The target is a 4Fe-4S ferredoxin.

Target sequence: MKKVFVNEQVCMGCHLCEVYCLLKHAKTKDLVKAYKKESPRALSRIRVDESGIVSLSVRCEHCADEPCVRACLTGALTRDPATSLVTVDEERCIGCGTCSLVCPLGVPKLDKSLKKMVKCDLCQDEEIPVCVANCPNEALVYMEEEADVSGVARDARR

Starting binder sequence: NELLDVFRLIARDMFKEKGINVSDEDLDDYAELQYKFYRLQAYRKPGKYDEEDFDEEEIEELLQQFHQMLHRKRSMKRIYLRILKRQ

Modelled complex:
Amino acid sequence: MKKVFVNEQVCMGCHLCEVYCLLKHAKTKDLVKAYKKESPRALSRIRVDESGIVSLSVRCEHCADEPCVRACLTGALTRDPATSLVTVDEERCIGCGTCSLVCPLGVPKLDKSLKKMVKCDLCQDEEIPVCVANCPNEALVYMEEEADVSGVARDARR
Amino acid sequence: NELLDVFRLIARDMFKEKGINVSDEDLDDYAELQYKFYRLQAYRKPGKYDEEDFDEEEIEELLQQFHQMLHRKRSMKRIYLRILKRQ
Repeated sequence: MKKVFVNEQVCMGCHLCEVYCLLKHAKTKDLVKAYKKESPRALSRIRVDESGIVSLSVRCEHCADEPCVRACLTGALTRDPATSLVTVDEERCIGCGTCSLVCPLGVPKLDKSLKKMVKCDLCQDEEIPVCVANCPNEALVYMEEEADVSGVARDARR
Repeated sequence: NELLDVFRLIARDMFKEKGINVSDEDLDDYAELQYKFYRLQAYRKPGKYDEEDFDEEEIEELLQQFHQMLHRKRSMKRIYLRILKRQ
């Protein structure tokens, strides 16, 4: 399955990945209208974390361990067998936030107007996630998770 | 410039969410860099518009800045670290 990887060596902490993610989920493609006119404002499903000068863009990694799926009381969180994505069924979700509490990255967000949890779905309707396509310093890469050519298999989910 | 004003709002909301105090001067500096990088991305993705009112000299300036990956990172981090030191 393809995932988004972040190169901390080149991430400049500009937060534009958050801006483009917000715009992707807005009702309009015009950032001025999306940020100033839409109520409620769309939520970014990606977050930039900083520690000193180091910054990383963080989003759902669709973990094989599935802590959010296992913790969900209503069964709203499931893994889609066709895409391997963890998805949220809005009709079943009650907005309790348990998935965010058990997520190692804390990335599911409560949309307070819908009273439902939302999270990154790797922009299924795009060829490339908008955060990757629009990173000004190319710190985000969308690629298959595969064994190292040196023969070391890596499990990046944890 | 209405788009730059939006980036000032975005930056203010971001620092507020992180609990970081920021002066109006530092906020403007940060938002202006976000704005410039956002416009550079619009140039790199033809077909979303349209007719941008980019003149050729402005585009060349933006492309030169874009090609300096280390310079871009240093510019953004310098402002951010200045803001943190002023807490």

Every structure and every effect on binding described here was predicted by computation, not measured.

The first mutant, M69Q, left predicted binding about the same. In the binder's fourth helix, Met69 had made no lasting contact, whereas glutamine lay against the target's Val10 and Asn137 and hydrogen-bonded to the latter. These additions brought no clear benefit, and the mutation was not kept.

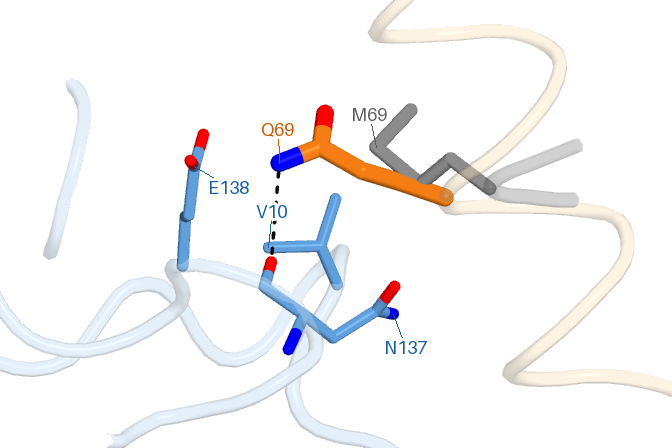
M69Q beside the target's Val10, Asn137 and Glu138, with the old side chain gray, the new one orange and target residues blue. Here and below, any dashes link polar atoms that lie close in one sampled model; the text follows the consensus of the predictions, so the two can differ.

F37M with K48P gave neither a better nor a poorer predicted binder. In the second helix, Phe37 had rested on the target's Met12 and Pro136, while methionine touched Met12 and Cys14, trading one hydrophobic contact for another. Loop position 48 held no steady contact with either side chain. The starting design stayed in place.

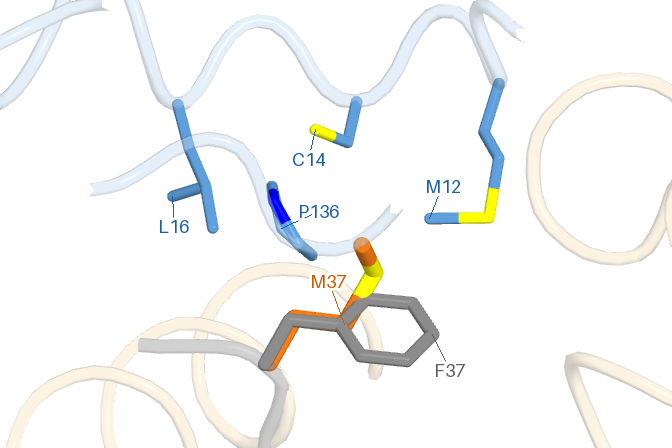
F37M with the target's Met12, Cys14, Leu16 and Pro136.

M14L, in the first helix, also made no real difference to predicted binding and was set aside. Leucine leaned on the target's His15 just as methionine had, suggesting that either nonpolar side chain could serve there.

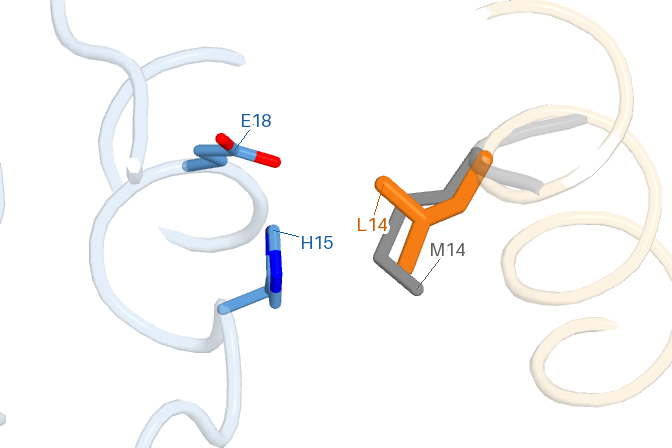
M14L near the target's His15 and Glu18.

The mutant carrying Q41R and K77R was a far poorer predicted binder. In the second helix, Arg41 shifted glutamine's hydrogen bond from the backbone of the target's Asn134 to that of Ala133 and lost contact with Pro136. In the fourth helix, Lys77 had touched the target's Met12 and Ile53 and hydrogen-bonded to Ser55 and the Ile53 backbone. Arginine added bonds to the Glu8 and Cys11 backbones but gave up Ser55 and the close fit against Ile53. Either bulkier side chain could have been responsible.

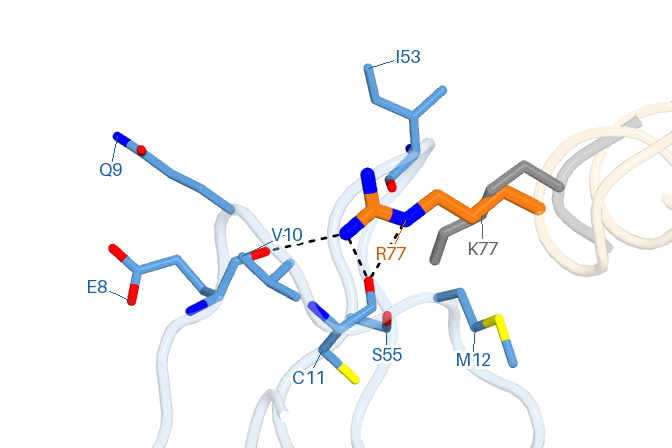
K77R among the target's Glu8, Gln9, Val10, Cys11, Met12, Ile53 and Ser55.

Combining L3F and L81N produced a poorer predicted binder. Phe3, in the first helix, met the same target residues as leucine, Leu31 and Val32. Asn81, in the fourth helix, only grazed the target's Ile53, which leucine had covered. Placing a polar amide beside that hydrophobic residue was a plausible cost, though it was not tested alone.

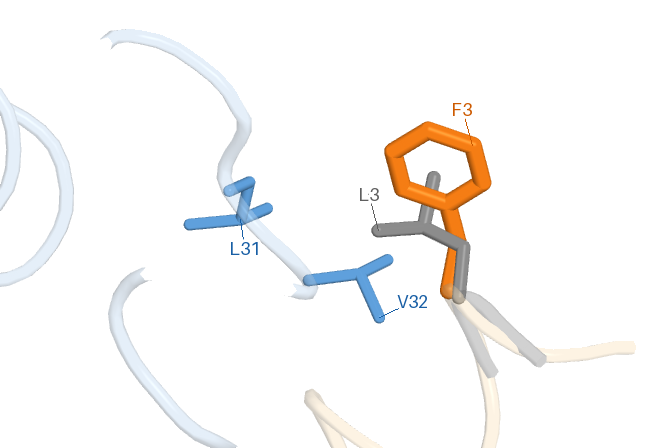
L3F beside the target's Leu31 and Val32.

K18I together with Y38M likewise made a poorer predicted binder. Lys18, in the first helix, had formed a salt bridge with the target's Glu50 and a hydrogen bond to the Val48 backbone, neither of which isoleucine could supply. In the second helix, Met38 retained the target's Tyr20 and Leu31 but lost Leu16, which the broad tyrosine ring had reached. Both losses may have mattered.

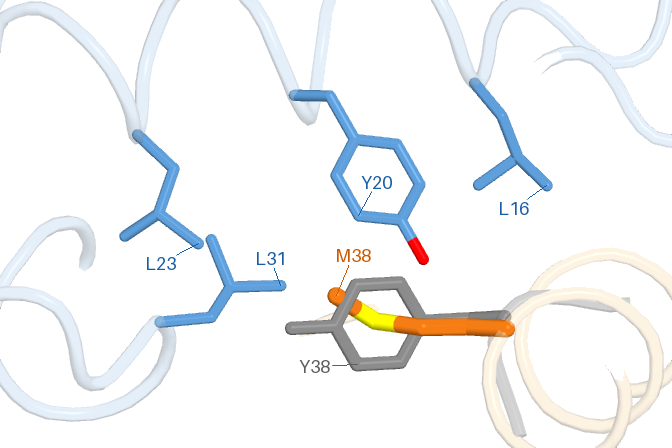
Y38M with the target's Leu16, Tyr20, Leu23 and Leu31.

K48P paired with S75K yielded a better predicted binder, which became the best design so far. Pro48 now rested against the target's Lys29, and the neighboring binder residue Tyr49 gained contacts with the target's Tyr20 and Leu23. Position 75, in the fourth helix, had no steady contact before or after. Proline may have shaped the loop favorably, but it had brought no gain alongside F37M, so the credit belonged to the pair.

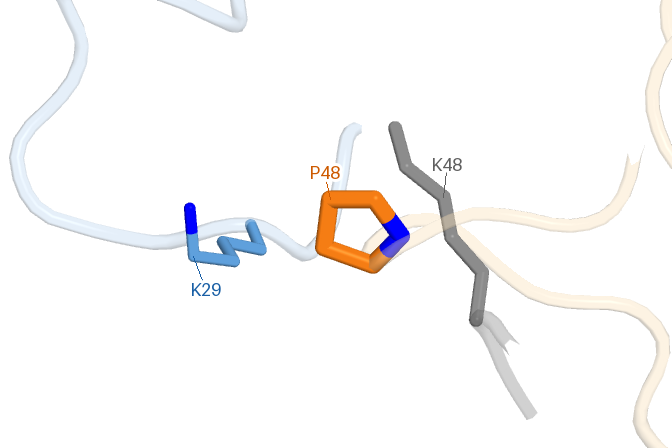
K48P near the target's Lys29, with the old binder superimposed on the new pose.

Adding K45L and K77R to that design made it a much poorer predicted binder. Lys45, in the loop, had only brushed the target's Ala133, and leucine found no partner. Arg77 formed a salt bridge with the target's Glu50 and bonded to the Gly52 backbone, but lost Ile53 and Ser55. The binder's Tyr49 also let go of the target's Tyr20 and Leu23. The new salt bridge evidently did not offset the other changes.

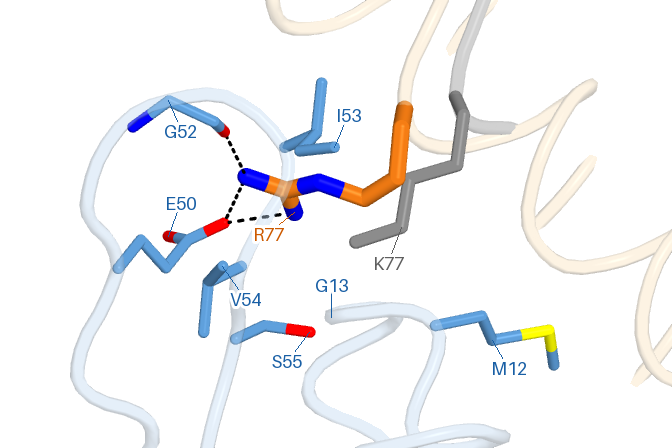
K77R among the target's Met12, Gly13, Glu50, Gly52, Ile53, Val54 and Ser55.

D13E with R72Y was also a far poorer predicted binder. In the first helix, the longer Glu13 preserved aspartate's salt bridge with the target's Arg41 but lost its hydrogen bond to Tyr35, and the binder's nearby Leu9 came away from the target's Tyr35 and Lys36. In the fourth helix, Tyr72 lost arginine's contact and hydrogen bond with the target's Asn137. The two effects could not be separated.

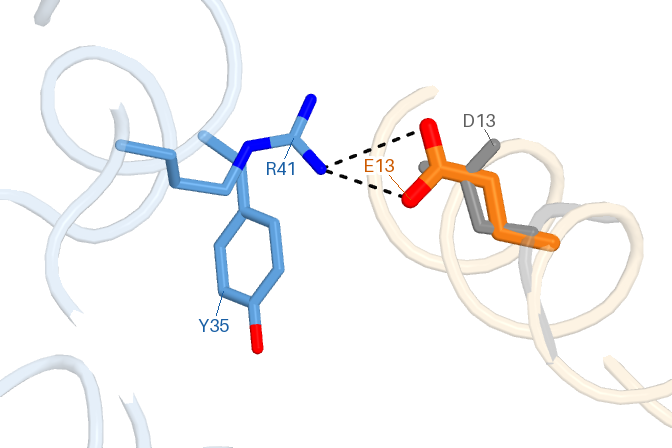
D13E beside the target's Tyr35 and Arg41.

A poorer predicted binder resulted from Q34M and K77R. Gln34, in the second helix, had hydrogen-bonded to the backbone of the target's Cys14, while methionine only skimmed Cys14, Leu16 and Val19. Arg77 kept just the target's Met12. All three K77R mutants had lost the Ser55 bond and the snug contact with Ile53, suggesting that lysine fitted this site better, although each carried another mutation.

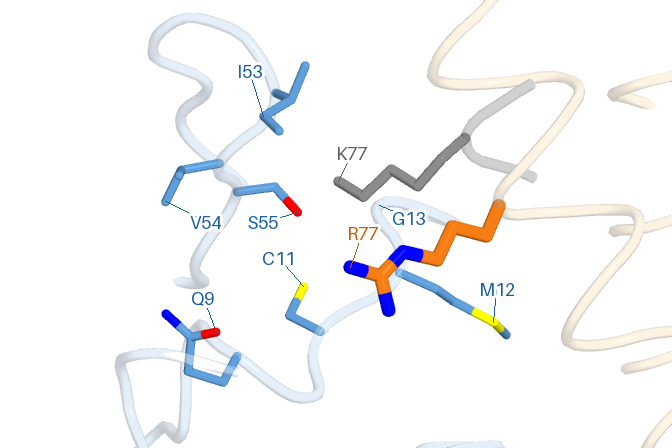
K77R with the target's Gln9, Cys11, Met12, Gly13, Ile53, Val54 and Ser55.

With L9R and R72D, predicted binding stayed roughly level, and neither was kept. Leu9 had lain against the target's Tyr35 and Lys36, whereas arginine put a positive charge near that lysine. Asp72 lost the target's Asn137. A new salt bridge from the binder's Glu2 to the target's Lys36 may have compensated, but the contacts did not fully explain the tolerance. The result cast doubt on losing Arg72's contacts as the sole cause of the D13E and R72Y setback.

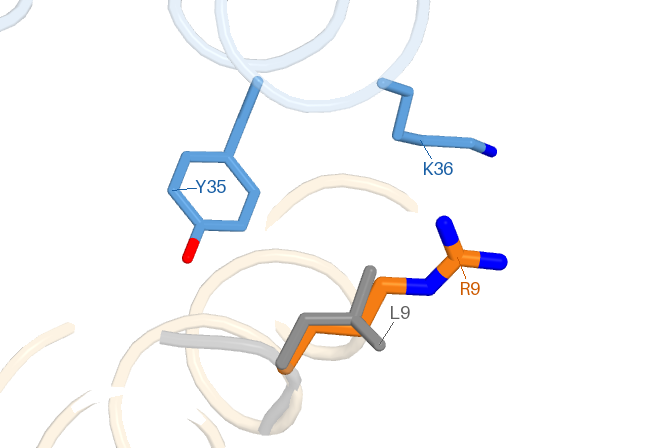
L9R beside the target's Tyr35 and Lys36.

M69P alone gave a better predicted binder and became the best design so far. Met69 had by then come to touch the target's Val10 and Asn137. Proline gave up that side-chain contact but kept a hydrogen bond from its own backbone to Asn137. The binder's Lys73 gained a bond to the target's Glu8 backbone and its Leu81 reached Gly52, though its Lys77 lost the Ile53 backbone bond. Since glutamine had made contacts here without benefit, proline may have helped by restricting the backbone and settling the fourth helix.

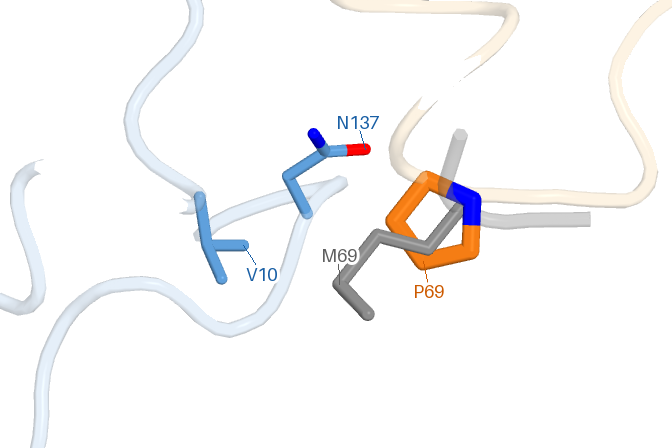
M69P near the target's Val10 and Asn137.

The I10N and K73F mutant was a poorer predicted binder than that design. Ile10, in the first helix, had nestled among the target's Val19, Leu31 and Tyr35, while asparagine kept only Tyr35, adding a hydrogen bond to it. Phe73 touched the target's Val10, Cys11 and Met12 but could not reproduce lysine's bonds to the Glu8 and Gln9 backbones. Each mutation appeared to mismatch its surroundings, one too polar and the other not polar enough.

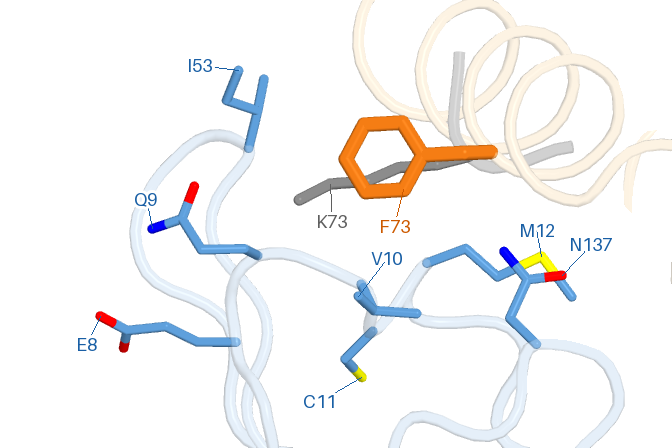
K73F among the target's Glu8, Gln9, Val10, Cys11, Met12, Ile53 and Asn137.

R72D and L81F together gave a poorer predicted binder. Asp72 lost arginine's hydrogen bonds to the target's Asn137 and Pro136 backbone, and Phe81 kept the target's Ile53 but not Gly52. The binder's Pro69 and Lys73 also lost their respective bonds to the target's Asn137 and Glu8. R72D had been tolerated earlier, so either the larger ring fitted badly or Arg72 mattered more after M69P.

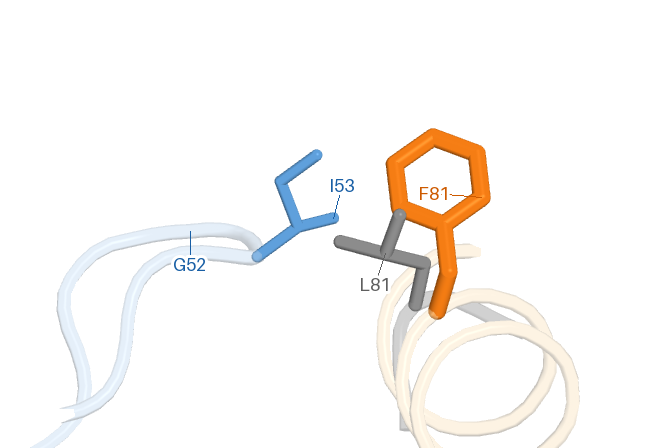
L81F beside the target's Gly52 and Ile53.

F37M combined with Y38F was a better predicted binder and took over as the best design so far. Met37 kept phenylalanine's contacts with the target's Met12 and Pro136, and Phe38 kept tyrosine's with Leu16, Tyr20 and Leu31. In the binder's loop, Tyr49 gained the target's Lys24 and Asp50 hydrogen-bonded to its Tyr20. Removing a hydroxyl while retaining the ring may have suited this hydrophobic patch, but Y38F was never tested alone.

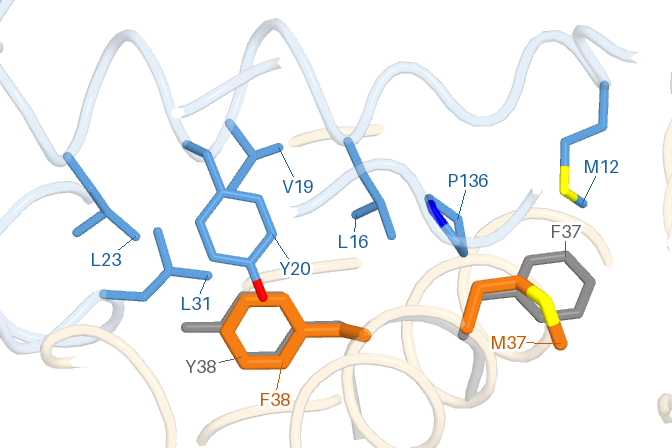
Y38F and F37M with the target's Met12, Leu16, Val19, Tyr20, Leu23, Leu31 and Pro136.

E2S and D50K made for a poorer predicted binder. Ser2, in the first helix, touched the target's Val32 as glutamate had, while Lys50 lost aspartate's hydrogen bond to the target's Tyr20. That lost bond, or the removal of acidic groups near a lysine-rich stretch of the target, could have accounted for the decline.

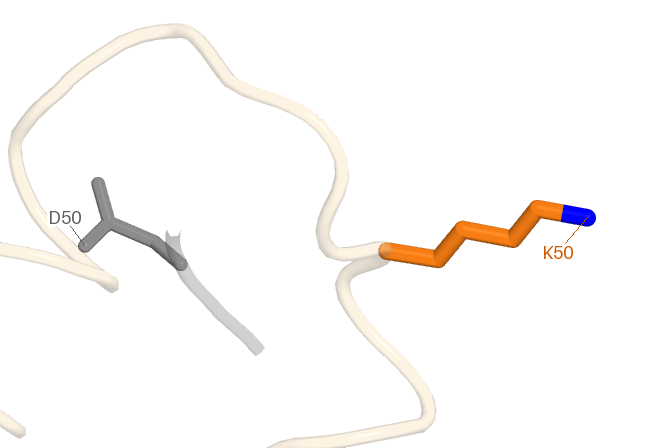
D50K, with the old binder superimposed on the new pose and no target residue close enough to be drawn.

The best design overall carried F37M, Y38F, K48P, M69P and S75K. It was a far better predicted binder than the starting design, and its interface was modelled with confidence.

Final binder sequence: NELLDVFRLIARDMFKEKGINVSDEDLDDYAELQYKMFRLQAYRKPGPYDEEDFDEEEIEELLQQFHQPLHRKRKMKRIYLRILKRQ

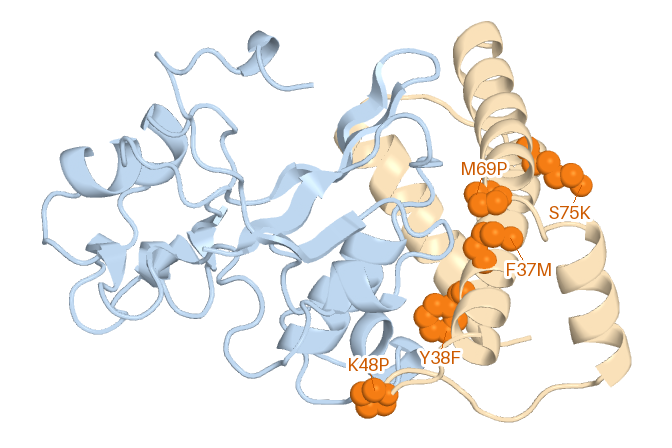
The final complex, with the target pale blue, the binder pale orange and side chains that differ from the start as orange spheres.

Overall, the predictions favored hydrophobic cover for the target's Leu16, Val19, Tyr20, Leu31, Val32 and Tyr35, supplied by binder Leu3, Val6, Phe7, Ile10 and an aromatic ring at 38. They also favored nonpolar Met37 and Met76 at the target's Met12, and Leu81 at its Ile53. Around these patches, the preferred polar pairings were binder Asp13 with target Tyr35 and Arg41, Lys18 with Glu50, Gln34 with the Cys14 backbone, Asp50 with Tyr20, Lys73 with the Glu8 and Gln9 backbones, and Lys77 with Ser55. Proline was favored at binder position 69 and, together with Lys75, at 48.

The changes to avoid, inferred mostly from paired mutations, were arginine at binder position 77, polar side chains at 10 or 81, loss of the ring at 38, and replacements that broke those polar pairings. Extra contacts alone did not reliably make a better predicted binder.